Shaping an antibody against a gamma-butyrobetaine hydroxylase-like domain

A glutamate on the target's last helix stood out in this site, ringed by side chains from all three heavy-chain loops of an antibody Fv. The target was a gamma-butyrobetaine hydroxylase-like N-terminal domain-containing protein from Gammaproteobacteria. Every structure and binding effect described here was predicted, and none was measured.

Target sequence: MDAPSALRNSRSETVLRLEWADGERQALSHARLRGACPCAQCKAARLRGVIATVDPDVRLERIALQGYGVQLVFSDGHERGIYPWDYLRELGGTP

Starting antibody: VH: EVQLVESGGGLVKPGGSLKLSCAASGFTVGSSRMSWVRQSPEKRLEWVATILSGIGYPYYPDSVKGRFTISRDNAKNTLYLQMSSLRSDDTAIYYCTRNAKYYHYFAYWGQGTILTVSS VL: DIVVTQSPKFMSTSAGDRVSITCKARQDVPYSLNWYQQKPGQSPKLLIYRASNRFTGVPDRFTGSGSGTDFTLTISSVQSEDVADYFCQQSYQDTTTFGAGTKLELK

Structure prediction before any mutation:
């Protein structure tokens, strides 16, 4: 999965905006990104059936490019999540 | 050929629990976005759960959040819906669906399995 | 949740007629509007995705149009096998909702 053509963090709107090569545009809320963290810790909690309660005021503070995706660093101190591009695109398409 | 076959529906009293299964063939459940959609006796359609491909992030509307759990068994190529704290308004036909990966539509549907919640 | 409203609720028409079913979203949903057909005793089937794209195997007499808040499904020459319920579905952002449906019958 190729990288998006644009990746913009909006702190004021609390969304991460993505534009893909085919022109598809997505806005992912910071809270949704935090709740969907793919790190081993968060994945294990979801598999145990723990209902994740995400602070609706959580903010995405930093983005570190990783070639195949991004590491996202959140205001609650959580920074272990690396989000592959394919995963981000799929998240933006959830019903 | 994509096929989806739901099972496990039945009659349950309010407050009860039931687990639905969806056997899939012609594609790999674990690499697909999968959903459950229900249809009430009045024929209204309502989305109730989605599990993303790969990582398997689950997603629910508020109406069922905390009561329903979507899961899958990749070795059996089977999707599940565990339902608890059932209410009369959960009475419906429950459809298993395979979604488009990136676009928000339900491309393939099973035949459905009937849940009736009644005293 | 973004409410979508279908009209008409019922339609009685003759074979060969052109019919249109509308779906109105209360909020902008750009092109994120899909259409489904459900024949009597069957599960729903996808007809149109992203407002105007016909799904695989869907006859070209089925046409979707519109964007934003106003969407239309048109059947250019109704056939007897088109007797069904039709549903629109918005899938913009984090939620998805279906219209209440339109029942198409032949006279």
């Amino acid at each position: 999965m190729d990288a998006p053509s644009a990746l913009r963090n909006s702190r004021s709107e609390t969304v991460l905006r993505l534009e893909w090569a085919d022109g598809e545009r997505q806005a992912l809320s910071h809270a949704r990104l935090r709740g969907a963290c793919p790190c081993a810790q968060c994945k294990a909690a979801r598999l145990r059936g723990v209902i994740a309660t995400v602070d609706p005021d959580v903010r995405l503070e930093r983005i570190a490019l990783q070639g195949y995706g991004v590491q996202l660093v959140f205001s609650d101190g959580h920074e272990r999540g690396i989000y592959p591009w394919d995963y981000l695109r799929e998240l933006g398409g959830t019903p | 050929e994509v096929q989806l076959v739901e099972s496990g529906g039945g009659l349950v009293k309010p407050g009860g629990s039931l687990k639905l299964s969806c056997a899939a063939s012609g594609f790999t459940v674990g690499s697909s976005r999968m959903s459950w959609v229900r249809q009430s006796p009045e024929k209204r359609l309502e989305w109730v759960a989605t599990i993303l491909s790969g990582i398997g992030y689950p997603y629910y509307p508020d109406s069922v959040k905390g009561r329903f759990t979507i899961s899958r068994d990749n070795a059996k190529n089977t999707l599940y819906l565990q339902m608890s704290s059932l209410r009369s308004d959960d009475t419906a036909i429950y459809y298993c669906t395979r979604n488009a990966k990136y676009y928000h539509y339900f491309a393939y549907w099973g035949q459905g399995t009937i849940l009736t919640v009644s005293s | 949740d973004i409410v979508v409203t279908q009209s008409p609720k019922f339609m009685s028409t003759s074979a060969g007629d052109r019919v249109s079913i509308t779906c109105k979203a209360r909020q902008d949903v750009p092109y994120s509007l899909n259409w489904y057909q459900q024949k009597p005793g069957q599960s729903p089937k996808l007809l149109i995705y992203r407002a105007s794209n016909r799904f695989t195997g869907v006859p070209d007499r089925f046409t979707g149009s519109g964007s934003g808040t106003d969407f239309t499904l048109t059947i250019s020459s109704v056939q007897s096998e088109d007797v069904a319920d039709y549903f629109c579905q918005q899938s913009y952002q984090d939620t998805t909702t279906f219209g209440a449906g339109t029942k198409l019958e032949l006279k």

Numbering runs sequentially along each chain. Antibody residues are marked heavy or light, and all others belong to the target.

That glutamate, E90, began with a salt bridge to heavy R33 and hydrogen bonds to heavy S53. Heavy K101 and heavy Y102 held nearby D86, both chains met the target's tail, G93 to P95, and the light chain paired charges with E24 and R32. Each mutant was built on the working design, meaning the best one so far, and compared with it.

The predicted effect of light R50K with light D94R on binding was negative. Light R50 in CDR-L2 had formed a salt bridge with E24, and light D94 in CDR-L3 another with R32. The mutant could not be placed reliably, so its contacts were unknown. Lysine kept the positive charge, whereas an arginine facing R32 invited repulsion, making the reversal the likelier, though unproven, cause. Neither swap was kept.

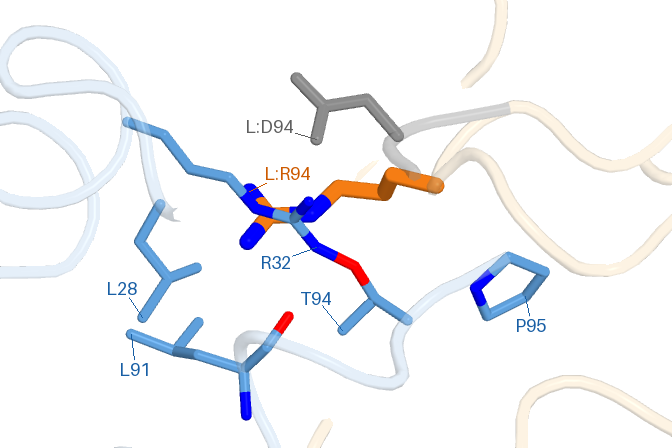
Light D94R near R32, with the mutant laid onto the earlier design's pose, the old side chain gray, the new one orange and target residues blue. Throughout, dashed lines are the polar contacts of just the one model drawn; the discussion ignores those that don't recur across predictions.

Heavy I55A with heavy Y57V had the computed consequence of strengthened binding. In CDR-H2, the isoleucine had rested on P38 and Y87, and the tyrosine on G35, A36 and R46. Alanine still reached Y87, and valine still reached A36 and R46. Smaller nonpolar groups may have let the loop settle more comfortably against these helices, though neither swap could be credited alone. Both entered the working design.

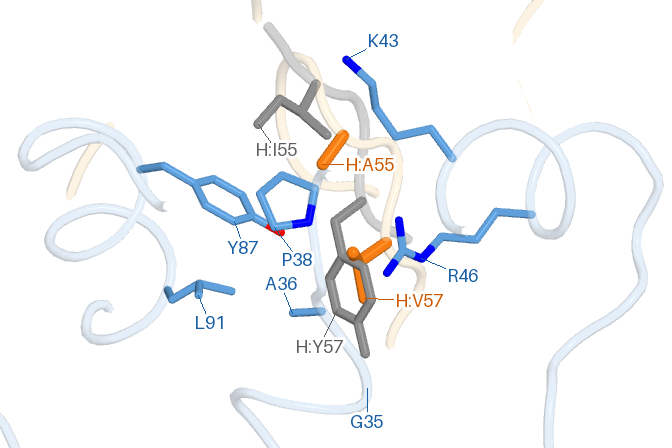
Heavy I55A and heavy Y57V beside A36, P38, R46 and Y87.

The heavy Y102E swap greatly reduced predicted affinity for the target. This CDR-H3 tyrosine had lain across D86, R89 and E90 and hydrogen-bonded to D86. No dependable bound structure emerged for the mutant, but removing the ring and setting a negative charge beside two acidic residues plausibly explained the loss. The tyrosine stayed.

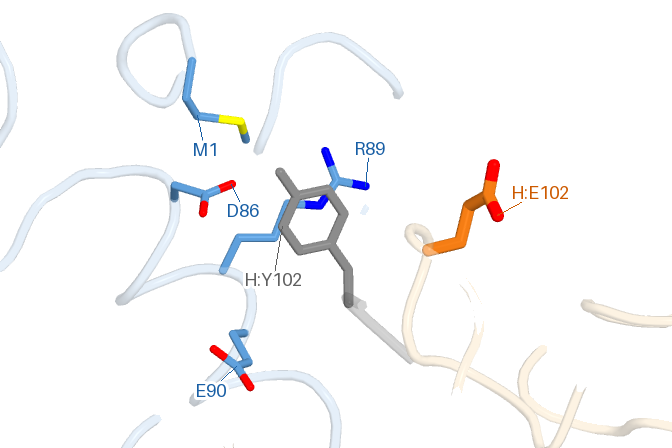
Heavy Y102E, laid onto the earlier design's pose, near D86, R89 and E90.

The modelled effect of heavy Y102L with heavy Y103R on binding was strongly negative. The first tyrosine had gripped the last helix, the second had hydrogen-bonded to R89, and where their replacements sat remained uncertain. A leucine side chain cannot hydrogen-bond to D86, and arginine might have been repelled by R89, so either could have contributed. Both were dropped.

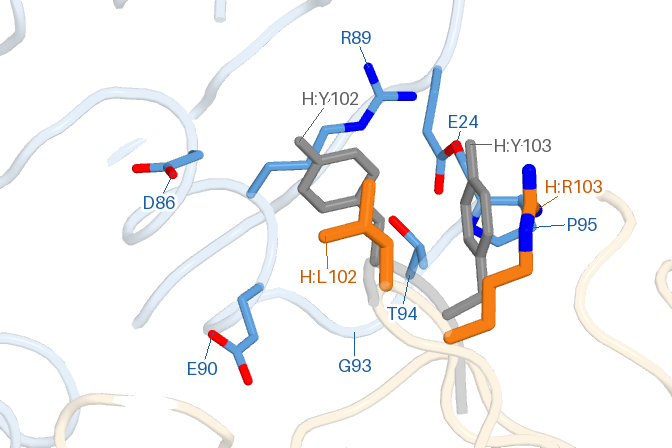
Heavy Y102L and heavy Y103R with E24, D86, R89 and E90.

For heavy S53K with light Q93H, the predicted consequence was much weaker binding. Heavy S53 in CDR-H2 had held E90 through both backbone and side chain, while light Q93 in CDR-L3 had only grazed T94 and P95. The mutant gave no trustworthy complex. Although lysine beside glutamate looks attractive, its long side chain may have been unable to replace a short, well-aimed hydroxyl; the histidine could not be cleared either. The working design was unchanged.

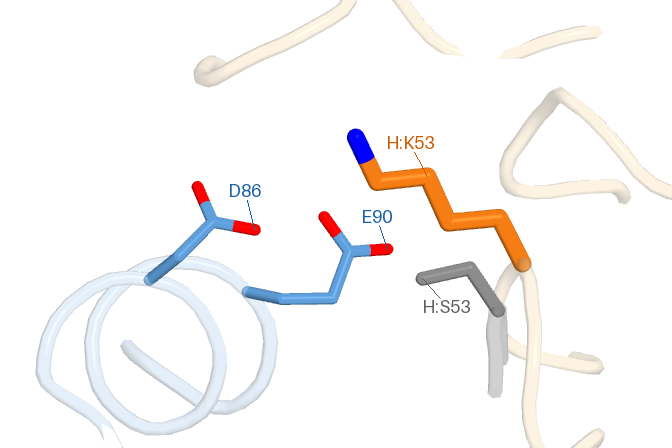
Heavy S53K near D86 and E90.

The heavy H104G swap enhanced computed affinity for the target. Histidine in CDR-H3 had leaned on T94 and P95, whereas glycine made a backbone-to-backbone hydrogen bond with T94. Around it, heavy R33 gained contact with G93, heavy T50 reached P95, and the backbone of light S91 bonded to T94. Removing the side chain apparently let the tail sit closer between the chains. Glycine was carried forward.

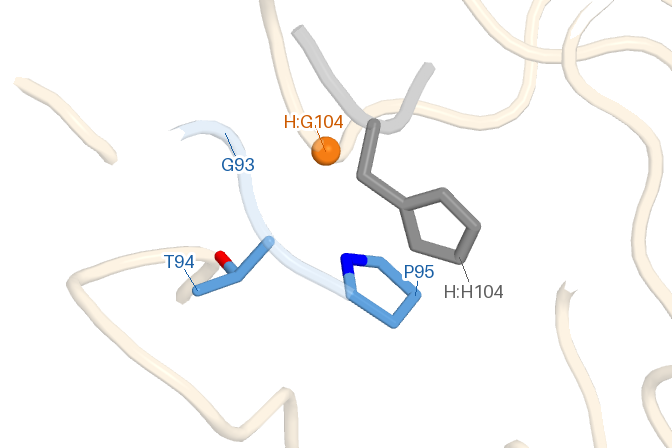
Heavy H104G beside G93, T94 and P95.

The expected effect of heavy S53K with light D94W on binding was strongly negative. These swaps removed the serine that bonded to E90 and the aspartate that paired with R32, and no reliable placement was found. Heavy S53K had now appeared in two large losses, which cast suspicion on it, but the missing salt bridge could also have mattered. Neither swap was retained.

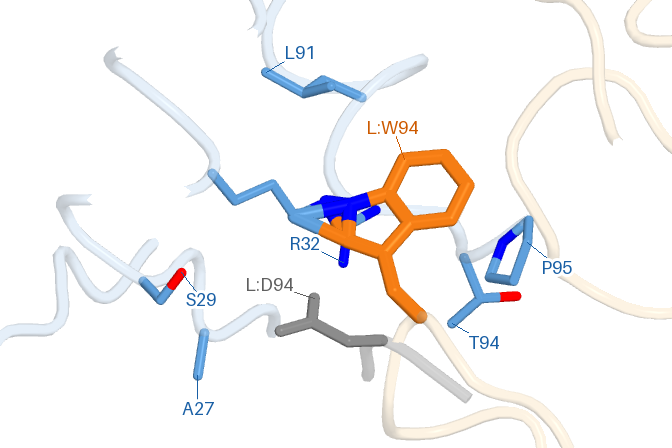
Light D94W among A27, S29, R32 and P95.

Heavy Y103I had the predicted consequence of roughly preserved binding. The CDR-H3 tyrosine had touched E24 and hydrogen-bonded to R89, while isoleucine merely brushed T94. Those tyrosine contacts therefore seemed to add little net benefit, a reminder that a visible hydrogen bond need not be an important one. With no clear gain, the working design kept tyrosine.

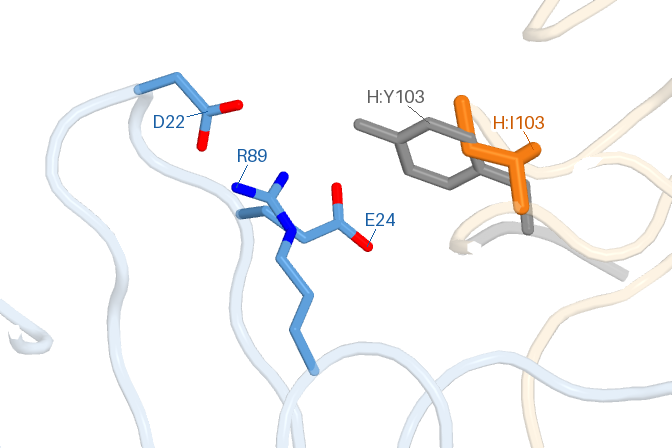
Heavy Y103I near D22, E24 and R89.

Together, heavy G54S and light S91N enhanced modelled affinity for the target. The CDR-H2 glycine had lacked a lasting contact, and serine only skimmed K43, Y87 and E90. In CDR-L3, asparagine kept its predecessor's backbone hydrogen bond to T94 and added one from its side chain to the T94 backbone. An amide suits the exposed peptide groups of a tail, although its share of the gain was not isolated. Both swaps were adopted.

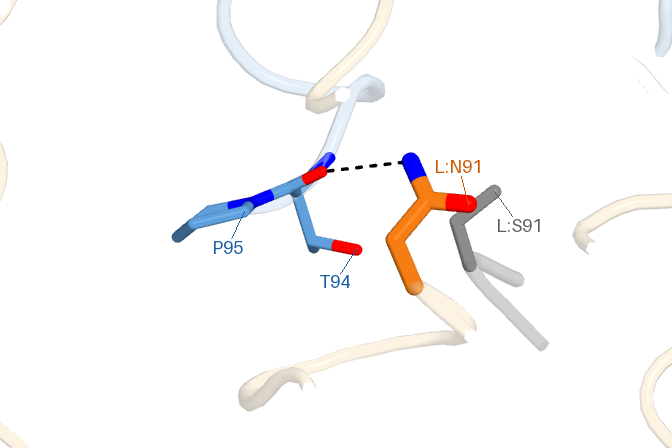
Light S91N beside T94 and P95.

The predicted effect of heavy V57S on binding was strongly negative. Valine in CDR-H2 had nestled against A36 and R46, whereas serine made hydrogen bonds to R46 and Y87. Such bonds must repay the cost of taking polar groups out of water, and here they apparently could not make up for the lost nonpolar contact. Valine remained.

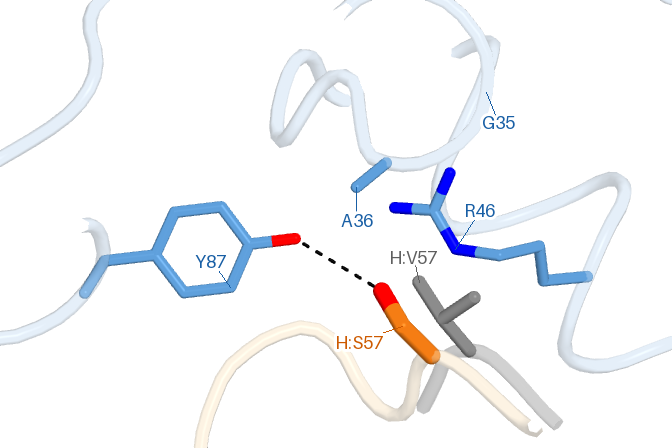
Heavy V57S with G35, A36, R46 and Y87.

The computed consequence of heavy P58I was strengthened binding. Neither residue at this CDR-H2 position made a persistent contact with the target, so direct contacts did not explain the result. Elsewhere, heavy R33 gained packing with G93, light N91 with T94 and light Q93 with A27, while the backbone hydrogen bonds from heavy G104 and light N91 to T94 disappeared. Replacing a rigid proline may have let the interface readjust. Isoleucine joined the working design.

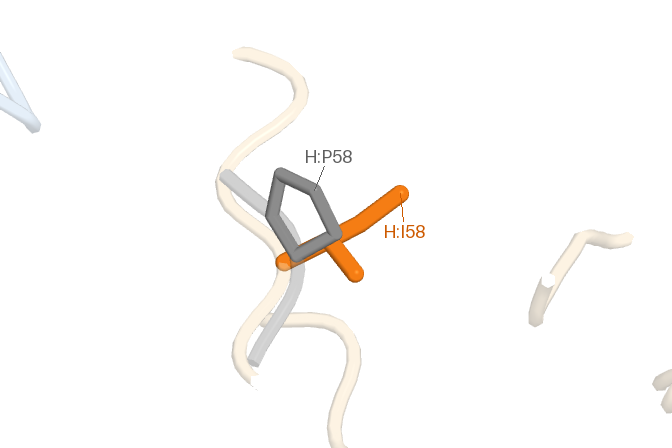
Heavy P58I, with no target residue near enough to be drawn.

The heavy G104Q swap sharply reduced predicted affinity for the target. Glycine had by now been only lightly touching the tail. Glutamine pressed against T94 and P95 and made a backbone-to-backbone hydrogen bond with G93, but heavy R33 lost its packing with G93 and its bond to P95, while gaining a salt bridge with E90. As with the earlier histidine, a side chain here seemed to take up room the tail needed. Glycine was retained.

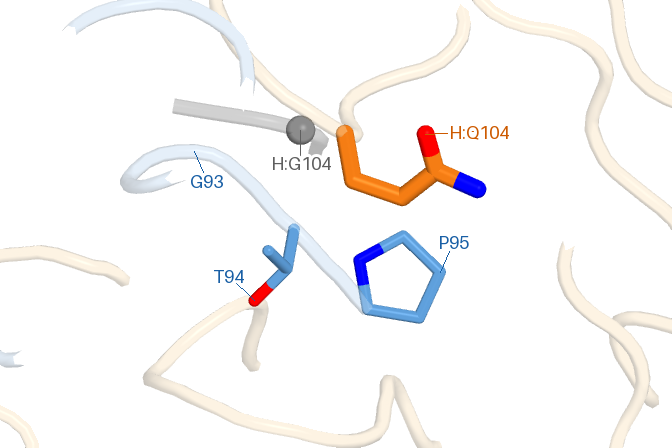
Heavy G104Q beside G93, T94 and P95.

The modelled effect of heavy V57P with light T96S on binding was strongly negative. Proline kept valine's contact with A36 but traded R46 for Y87, while serine in CDR-L3 touched P95 as threonine had. Heavy R33 again lost contacts with G93 and P95. Proline may have strained CDR-H2, or the missing threonine methyl may have loosened the tail. Both swaps were discarded.

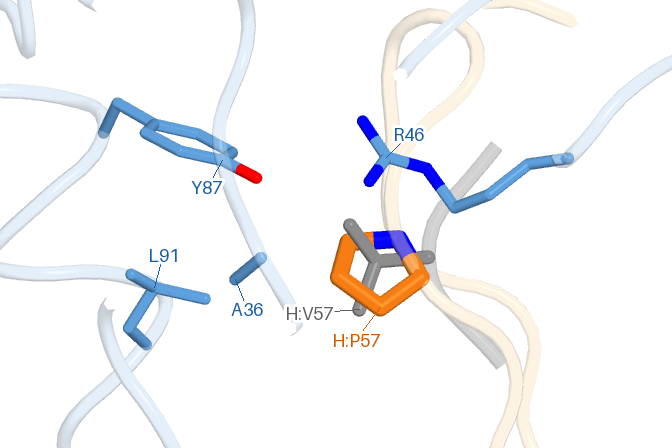
Heavy V57P near A36, R46 and Y87.

For heavy Y59R with light Y92E, the expected consequence was weakened binding. The CDR-H2 tyrosine had lain against R32. Arginine touched P95 and hydrogen-bonded to the backbones of L91, G93 and P95, but brought its positive charge close to R32. In CDR-L3, glutamate kept a faint contact with T94 and lost those with R17 and A27. Repulsion may have outweighed the new bonds, though the light swap could have shared the blame. Neither was kept.

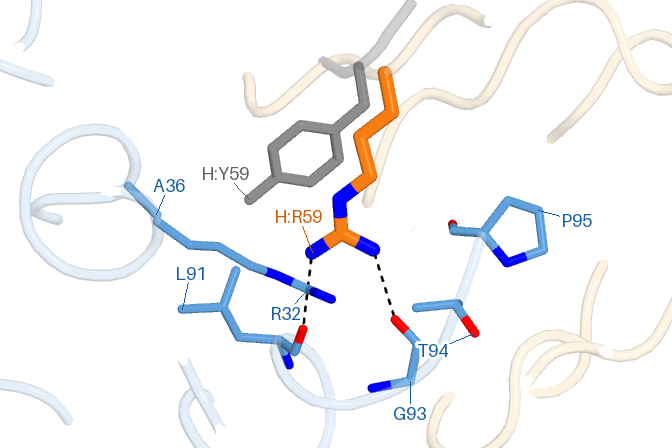
Heavy Y59R among R32, L91, G93 and P95.

Together, heavy K101G and heavy Y102F greatly reduced computed affinity for the target. Glycine gave up the lysine's salt bridge with D86 and its contact with E90. Phenylalanine still covered M1, R89 and E90, but lost the tyrosine's hold on D86 and its backbone bonds to Q26 and G93. Both CDR-H3 swaps thus released D86, a plausible cause that could not be assigned to one alone. The working design stood.

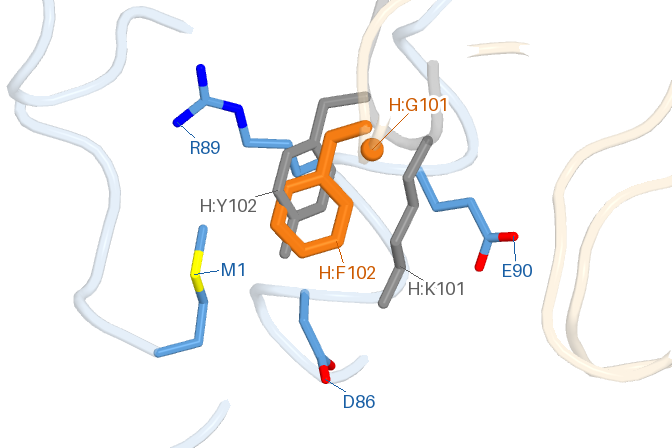
Heavy K101G and heavy Y102F with M1, D86, R89 and E90.

The predicted effect of heavy T50Y with heavy A55W on binding was about neutral. In CDR-H2, tyrosine added T94 to the threonine's contact with P95, and tryptophan added P38 and K43 to the alanine's contacts with R46 and Y87. Meanwhile, heavy R33 gained a salt bridge with E90 but lost its bonds to the backbones of E90 and G93. Gains and losses may have cancelled, and the pair was not adopted.

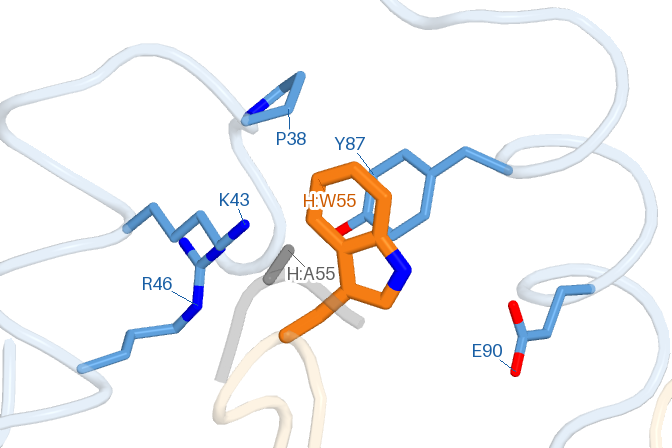
Heavy A55W near P38, K43, R46 and Y87.

The best design overall carried heavy G54S, heavy I55A, heavy Y57V, heavy P58I, heavy H104G and light S91N. It was predicted to bind far better than the starting antibody, and its interface was modelled with confidence.

Final antibody: VH: EVQLVESGGGLVKPGGSLKLSCAASGFTVGSSRMSWVRQSPEKRLEWVATILSSAGVIYYPDSVKGRFTISRDNAKNTLYLQMSSLRSDDTAIYYCTRNAKYYGYFAYWGQGTILTVSS VL: DIVVTQSPKFMSTSAGDRVSITCKARQDVPYSLNWYQQKPGQSPKLLIYRASNRFTGVPDRFTGSGSGTDFTLTISSVQSEDVADYFCQQNYQDTTTFGAGTKLELK

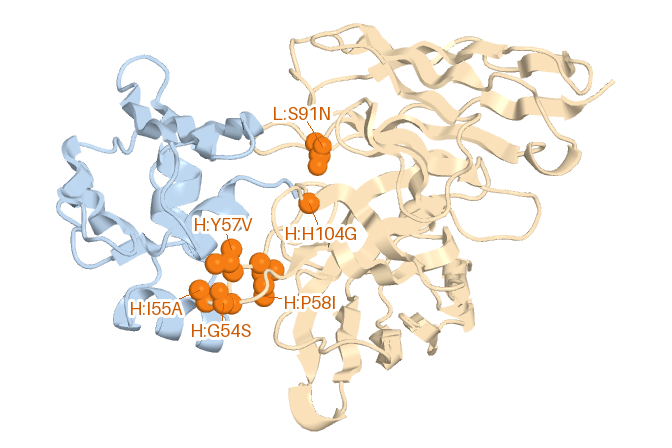
The whole final complex, with the target pale blue, the antibody pale orange and side chains that differ from the start as orange spheres.

On the target's last helix, the predictions favored positive charge and hydrogen-bond donors facing D86 and E90: lysine at heavy 101, tyrosine at heavy 102 and serine at heavy 53, with only the tyrosine tested alone. At the tail, they favored the room left by glycine at heavy 104, with heavy R33 and light N91 bonding to the target's backbone, although the arginine was never varied and the asparagine arrived in a pair. They also favored a compact nonpolar valine at heavy 57 against A36 and R46, and isoleucine over proline at heavy 58. Heavy 103 tolerated isoleucine, and heavy 50 and 55 together accepted aromatic rings.

The predictions argued against an acid at heavy 102, a bulky side chain at heavy 104 and serine at heavy 57. Less directly, paired swaps warned against lysine at heavy 53, proline at heavy 57 and positive charge near R32, where tyrosine at heavy 59 and aspartate at light 94 remained the favored partners.